The binder covered an arginine-rich surface of its target, an aminodeoxyfutalosine deaminase/imidazolonepropionase-like composite domain-containing protein. The surface combined a helical patch, neighbouring strands and the tail at the end of the chain shown. The binder was a 63-residue minibinder with three helices.

Target sequence: MLTLHRGAVDAVLVQDDRIAALGPAAELAAAHPGARVRDWPGGRITGGLVEPAAVELLERRYHPDPREGIGTAPRELPAGLSDPALGGSARRGLQALLARGVTAVVGPFTVPVVRTAVARSGLAVVAADAPFDRDSTVGGRADFAVFGPIGAADDHCLATVLAGRIVFRGRS

Starting binder: MSKETRQLIKDAVEDGAEELSWNVEIRILELAGEDGESPEEITRELKEARETFRELVAERRRR

Co-folded model of the target and the binder:
């Protein structure tokens, strides 16, 4: 499946799970008239961010389920939390990272259910010295984040894409 | 169900998904919570989203 993601200036052409092309939106649209189009008005397309504190956030903080009625802000990890509950917490923490336009995390993860959640998330695990702002590369996995226009609230992520799939969509 | 939730479901179906992923389901719960829904309403909305997804997948298979 061929999809053209169009931001305000730049676009990403995605073939299945891979980046087929990067460049100006008008040029890619003209070159690929048969591609399915996904528009992100005013969007700034990036390779997404690295979360360097992912081990702390996922293994040492509790991320509540909205159905608990206590909000979703991270909290102190409860004593005696079961492995299934910790796994659920980790998935919600990973969702919070996706919501910020994070496409990669720094490990290593030592808690088995957290390691499994990270592996299943599709997030890349990168070295601690990896650049915070990730680059997208042609032929690489279609990992990217679309941010709102400069001058809106900071860190307004419109979408996060991992392996060509939209895994987070913000409100518009 | 919010417009954003409907769009997430449509995106998944158009991308060829056979099931809603955990990250999409968590986002659906988050959107419902942001809209001020009670825990019970949030639970019901996730059930509705799953049903809507299944219907759209069935429709996709018939095309």
């Amino acid at each position: 499946m061929l999809t053209l993601h169009r931001g305000a200036v730049d676009a990403v052409l995605v073939q299945d799970d891979r980046i087929a092309a990067l460049g100006p939106a008008a040029e890619l649209a003209a070159a690929h008239p048969g591609a399915r189009v996904r528009d992100w008005p005013g969007g700034r397309i990036t390779g997404g961010l690295v979360e360097p504190a992912a081990v702390e956030l996922l293994e040492r903080r509790y991320h509540p389920d909205p159905r608990e009625g206590i909000g979703t802000a991270p909290r102190e990890l409860p004593a005696g939390l079961s492995d299934p509950a910790l796994g659920g917490s980790a998935r919600r923490g990973l969702q919070a990272l996706l919501a910020r336009g994070v496409t990669a995390v720094v490990g290593p993860f030592t808690v088995p259910v957290v390691r499994t959640a990270v592996a299943r998330s599709g997030l890349a695990v990168v070295a601690a010295d990896a650049p915070f702002d990730r680059d997208s590369t042609v032929g690489g996995r279609a990992d990217f984040a679309v941010f709102g226009p400069i001058g809106a609230a900071d860190d307004h992520c419109l979408a996060t894409v991992l392996a060509g799939r939209i895994v987070f969509r913000g409100r518009s | 169900m919010s417009k954003e939730t409907r769009q997430l479901i449509k995106d998944a179906v158009e991308d060829g998904a056979e099931e809603l992923s955990w990250n999409v389901e968590i986002r659906i719960l988050e959107l419902a919570g942001e809209d001020g829904e009670s825990p019970e309403e949030i639970t019901r909305e996730l059930k509705e989203a799953r049903e809507t997804f299944r219907e759209l997948v069935a429709e996709r298979r018939r095309r």

Nothing was tested at the bench: all structures and binding effects are computed predictions. Each round edited the working design, the best binder up to that point. Residues are the binder's unless labelled as the target's.

## Round 1

N23R+R27S changed two helix 2 residues. N23 hydrogen-bonded to the backbone of target V167, while R27 lay against target F168 and bonded to the backbone of target R169. Predicted affinity fell. R23 turned to the backbone of target R120 and S121, and S27 bonded to target Q95, apparently a poor exchange for the bonds to the strand.

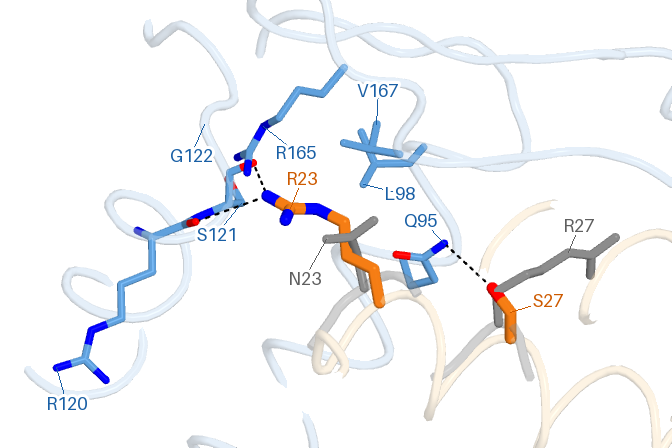
N23R+R27S near target Q95, R120, S121 and V167, with old side chains gray, new ones orange and target residues blue. Only one of the repeated predictions is pictured each time, with dashes for its possible hydrogen bonds; the text follows the consensus of the predictions, so the two can differ.

## Round 2

E34R+T43I replaced a salt-bridge partner of target R171 and a threonine that grazed target R67. The variant scored below the working design. Neither new residue held a contact, and E4 and L31 also lost polar links to target R171, plausibly because one arginine repelled the other.

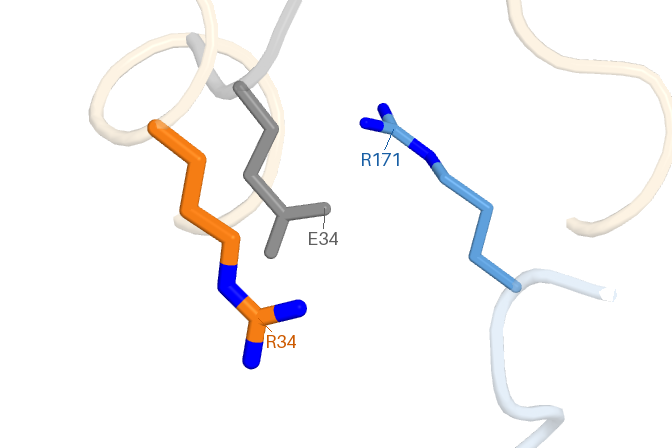
E34R beside target R171.

## Round 3

Before Q7N+T43W, Q7 rested on target R169 and T43 just reached target R67. Predicted affinity was essentially unchanged, and neither edit was kept. W43 lay against target R67, whereas the shorter N7 only brushed target S172; a gain and a loss may have cancelled.

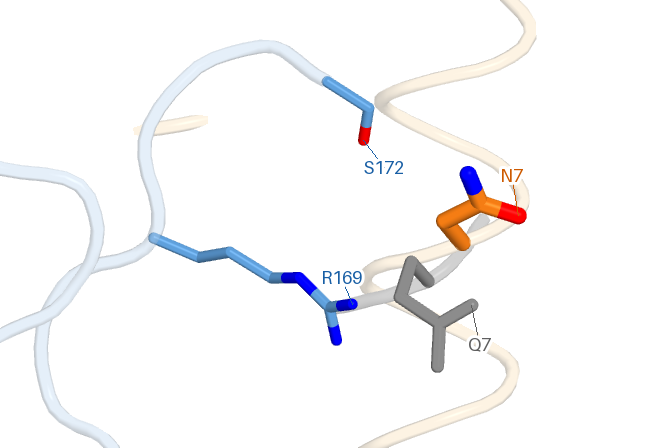
Q7N with target R169 and S172.

## Round 4

E14W+L29W+E34W+P39W touched all three helices. E14 had paired with target R36 and R38, and E34 with target R171; L29 and P39 had leaned on target R67. Predicted affinity fell steeply. The binder could not be placed reliably, perhaps because bulky rings had replaced both charge pairs and compact packing.

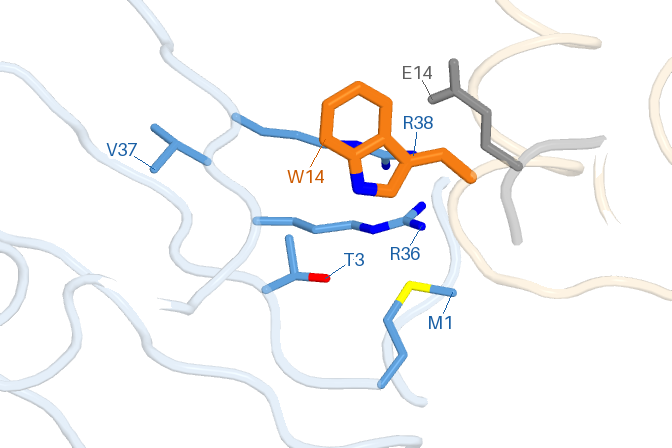
E14W near target R36 and R38.

## Round 5

E14D+L31Y shortened the acid facing target R36 and R38 and enlarged the leucine against target R171. It scored about level with the working design, which stayed in place. D14 lost steady contact, and Y31 added a hydrogen bond to the backbone of target R169. Either E14's salt bridges mattered little or the new bond compensated.

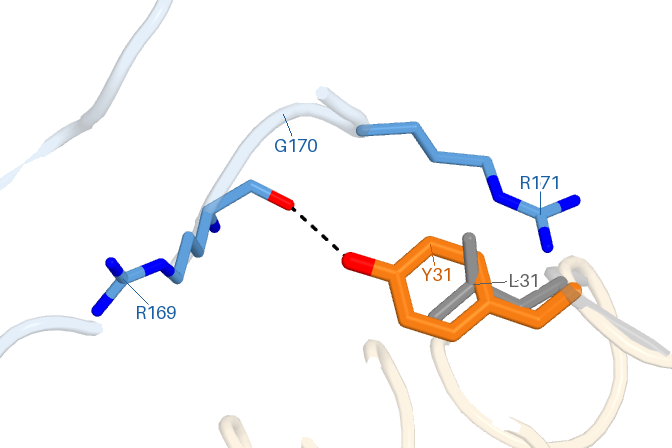
L31Y alongside target R169, G170 and R171.

## Round 6

R27K+E34Q altered the arginine on target F168 and R169 and the glutamate paired with target R171. Together they were expected to hurt badly. Both replacements made only glancing contact, and L31 lost its backbone bond to target R171. Though conservative, the edits removed a flat guanidinium group and a negative charge, either of which may have held the target's tail.

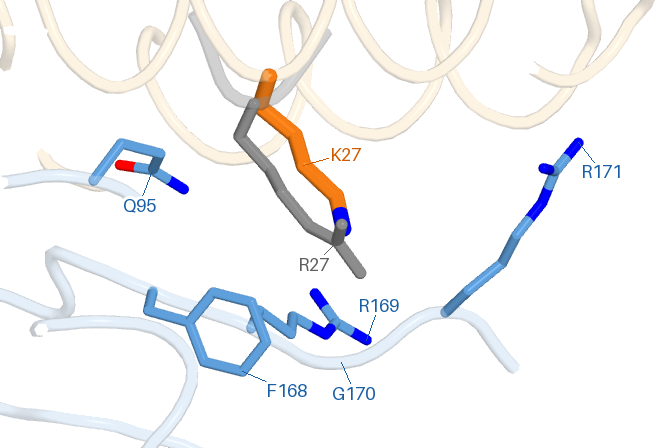
R27K near target Q95, F168 and R169.

## Round 7

D11Q+D35I neutralized two aspartates, D11 bridging target R38 and R169, and D35 pairing with target R171. The variant scored far below the working design. Its position on the target was uncertain, but lost charge complementarity is a reasonable explanation.

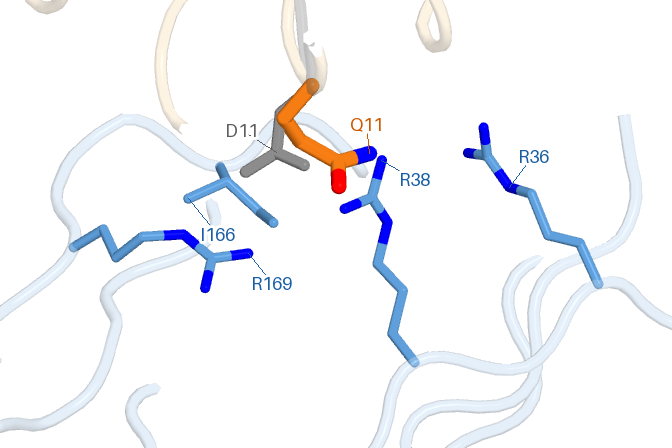
D11Q laid onto the earlier design's pose, near target R38 and R169.

## Round 8

E4D+N23Y+I26Y+E34R changed two partners of target R171 (E4 and E34), the asparagine on target V167, and the isoleucine against target R91, R92 and Q95. Predicted affinity fell. D4 added hydrogen bonds to target S172, Y23 traded its bond to the target backbone for one to target R165, and Y26 kept the same neighbours. Position 34 lost its salt bridge, as in round 2, making that reversal a plausible contributor.

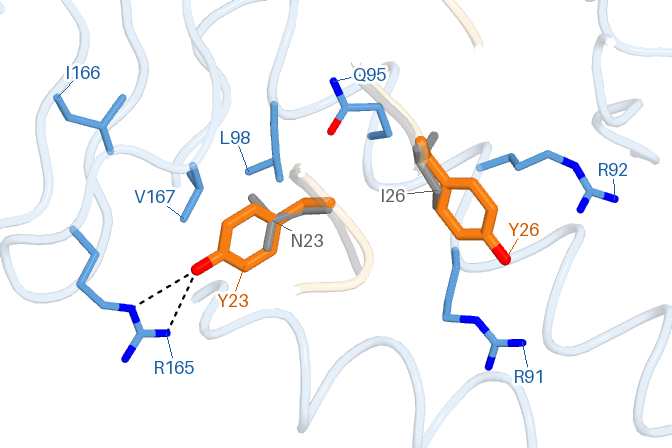
I26Y+N23Y among target R91, R92, Q95, R165 and V167.

## Round 9

In D11E+D15V+W22D+N23Q, both original aspartates had paired with target R38, W22 had covered target R91, L94 and S121, and N23 had bonded to target V167. The set was expected to hurt severely. No dependable pose emerged. Losing the large ring or D15's charge could each have contributed.

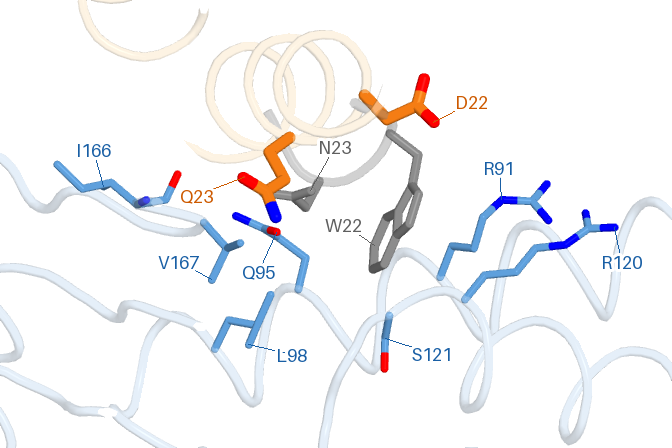
W22D+N23Q superimposed on the earlier design's pose, near target R91, S121 and V167.

## Round 10

A12L+I26N changed an alanine without steady contact and the isoleucine against target R91, R92 and Q95. Predicted affinity rose, and the variant became the working design. L12 only grazed target I166, and N26 rested on target Q95. D11 gained contacts with target R38 and I166, while N23 met target L98 and lost its bond to target V167. The benefit may have come from this resettling, since the edited residues' own contacts do not explain it.

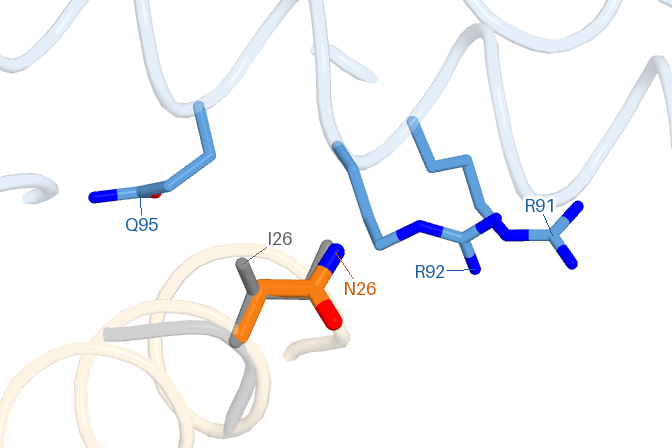
I26N facing target R91, R92 and Q95.

## Round 11

D11E+L31F enlarged the aspartate among target R38, I166 and R169 and the leucine on target R171. The pair scored below the working design. F31 kept leucine's contacts, but E11 lost the salt bridge to target R38, suggesting that the shorter aspartate fitted better between the arginines.

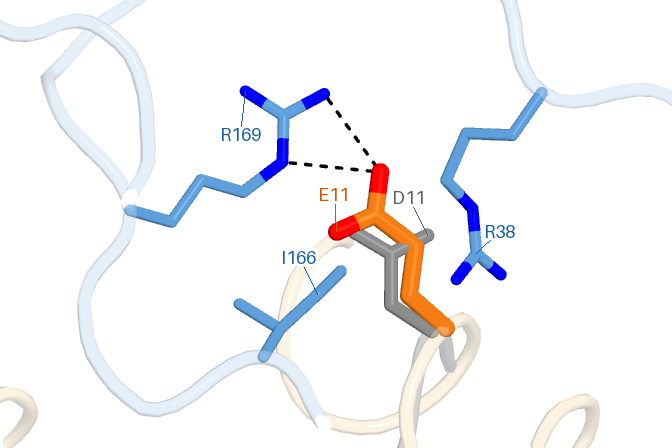
D11E with target R38, I166 and R169.

## Round 12

E14Y+N23S+E34I+I42L replaced the acids paired with target R38 and R171, the asparagine on target L98, and the isoleucine on target P66 and R67. Predicted affinity fell sharply. The complex was too uncertain to assign contacts, though removing two acids probably weakened attraction to this basic surface.

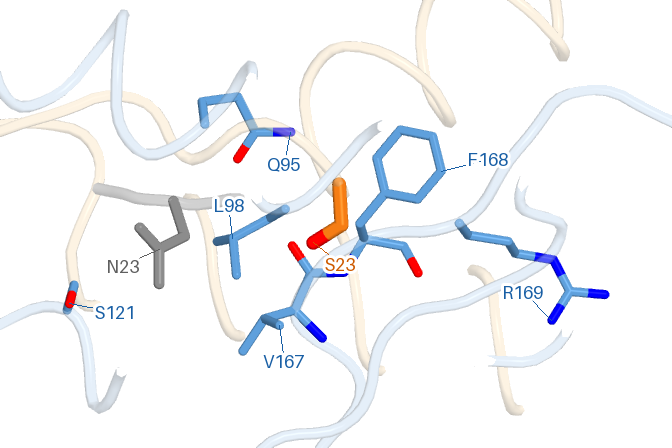
N23S laid onto the earlier design's pose, near target L98 and V167.

## Round 13

E30Q+T43D changed two residues in marginal contact, E30 with target P66 and Q95, and T43 with target R67. The edits were expected to help and were carried forward. Q30 hydrogen-bonded to target Q95, and D43 formed a salt bridge with target R67, which neither isoleucine nor tryptophan could offer. Either new pairing could account for the gain.

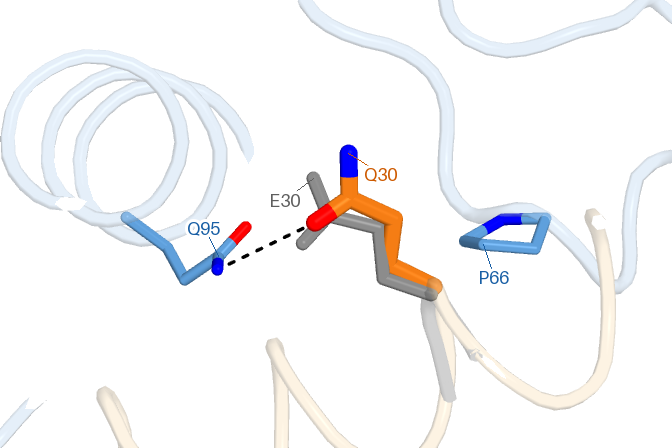
E30Q beside target P66 and Q95.

## Round 14

W22E+E34W exchanged the tryptophan, then against target R91, A117 and R120, with the glutamate paired to target R171. The variant scored far below the working design and had no reliable placement. Net charge was unchanged, which suggests that the location of the ring and the acid mattered.

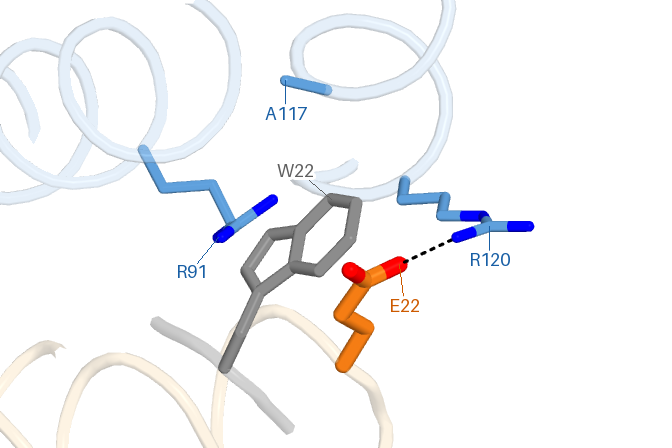
W22E near target R91, A117 and R120.

## Round 15

In S2D+E4D+Q7L+R54K, E4 had paired with target R171 and Q7 had rested on target R169; S2 and R54 had no lasting contacts. Predicted affinity rose, and all four edits entered the working design. D4 gave up the salt bridge but nestled along the target's tail, hydrogen-bonding to target S172. L7 stayed on target R169, and L8 gained contact with target V167 and R169. With D2 scarcely engaged and K54 out of contact, a closer fit of helix 1 is the likely cause, although no edit was isolated.

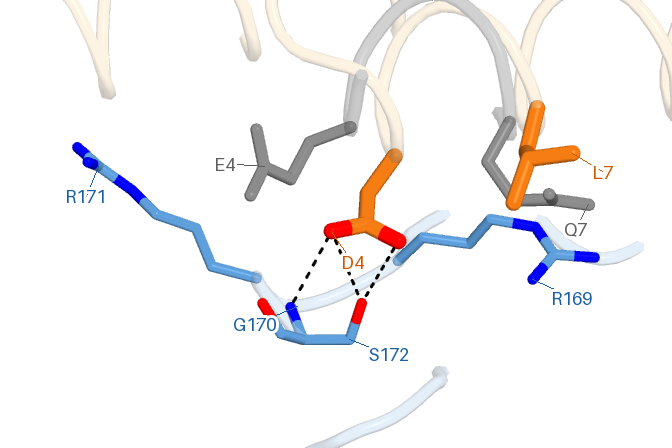
E4D+Q7L along target R169, G170, R171 and S172.

## Round 16

L7E+I42Q put polar side chains where L7 touched target R169 and I42 touched target P66 and R67. Predicted affinity fell a long way. This was despite a salt bridge from E7 to target R169 and a hydrogen bond from Q42 to the backbone of target R67. Those bonds may not have repaid the cost of shedding water and losing nonpolar packing.

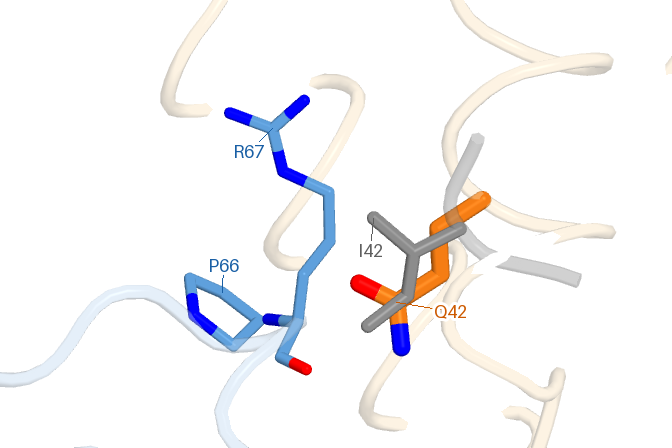
I42Q against target P66 and R67.

## Round 17

R27Y+I42W placed aromatics where R27 met target F168 and R169, close to the like charge of target R171, and where I42 met target P66 and R67. The pair was expected to hurt greatly. Both rings kept the earlier packing, and Y27 kept the bond to target R169, so these contacts do not explain the result. D4, L8 and W22 each lost some packing, hinting at a wider shift.

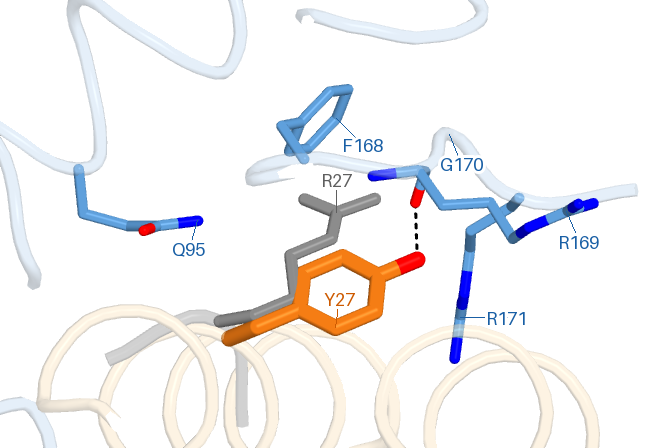
R27Y near target F168, R169 and R171.

## Round 18

L8I+L31Q changed the leucine spanning target I166 to R169 and the leucine on target R171. The variant scored below the working design. Q31 stayed on target R171 with a backbone hydrogen bond, but I8 reached only target R169. Isoleucine, branching nearer the backbone, probably covered the strand less well.

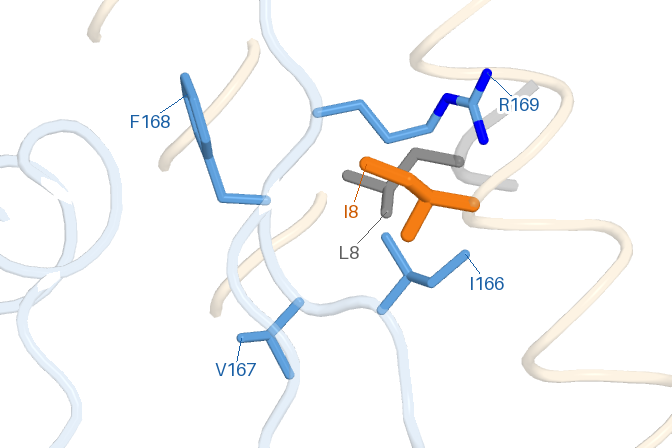
L8I along target I166, V167, F168 and R169.

## Round 19

D2N+N26Y altered an aspartate that skimmed target R171 and the asparagine against target R91, R92 and Q95. Predicted affinity fell heavily. N2 remained marginal, while Y26 left target R91 and reached target P66 and the backbone of target P64. Tyrosine here had also accompanied the decline in round 8 and may be too large for the site.

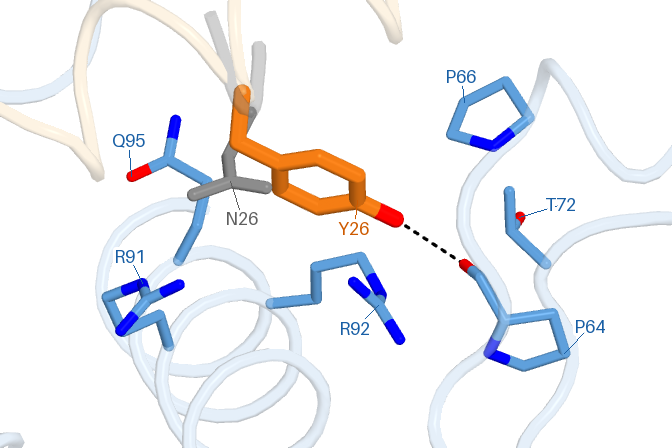
N26Y among target P64, P66, R91, R92 and Q95.

## The final design

The best design came from round 15 and scored far above the start, with a confidently predicted interface. It carried S2D+E4D+Q7L+A12L+I26N+E30Q+T43D+R54K.

Final binder: MDKDTRLLIKDLVEDGAEELSWNVENRILQLAGEDGESPEEIDRELKEARETFKELVAERRRR

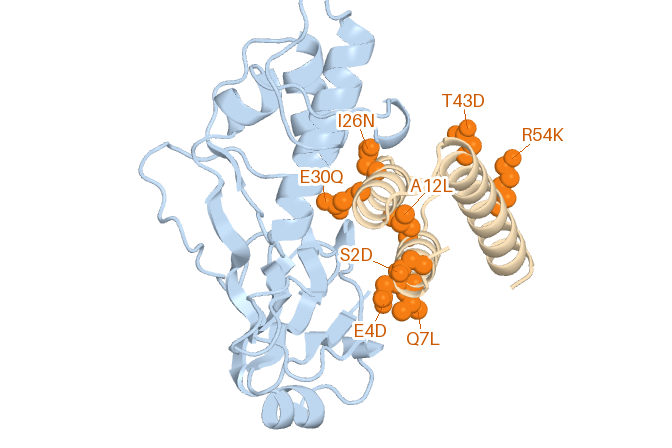
The final complex, with the target pale blue, the binder pale orange and side chains that differ from the start as orange spheres.

Because edits always came in groups, single-position preferences are inferences. The predictions favor acids placed against the target's arginines: D11 between target R38 and R169, E34 and D35 at target R171, and D43 at target R67. They favor nonpolar packing by L7 and L8 on the target's last strand, W22 around target R91 and L94, and I42 on target P66 and R67. Polar side chains complete the fit, with D4 at target S172, N23 and R27 bonding to the target strand's backbone, and N26 and Q30 at target Q95.

The predictions disfavor replacing E34, as every variant that did so lost ground, whereas shortening E14 appeared tolerable. They also argue against an acid at position 22, tyrosine at 26, and substitutions at 11, 23, 27 or 42, even conservative ones or those that add a polar bond.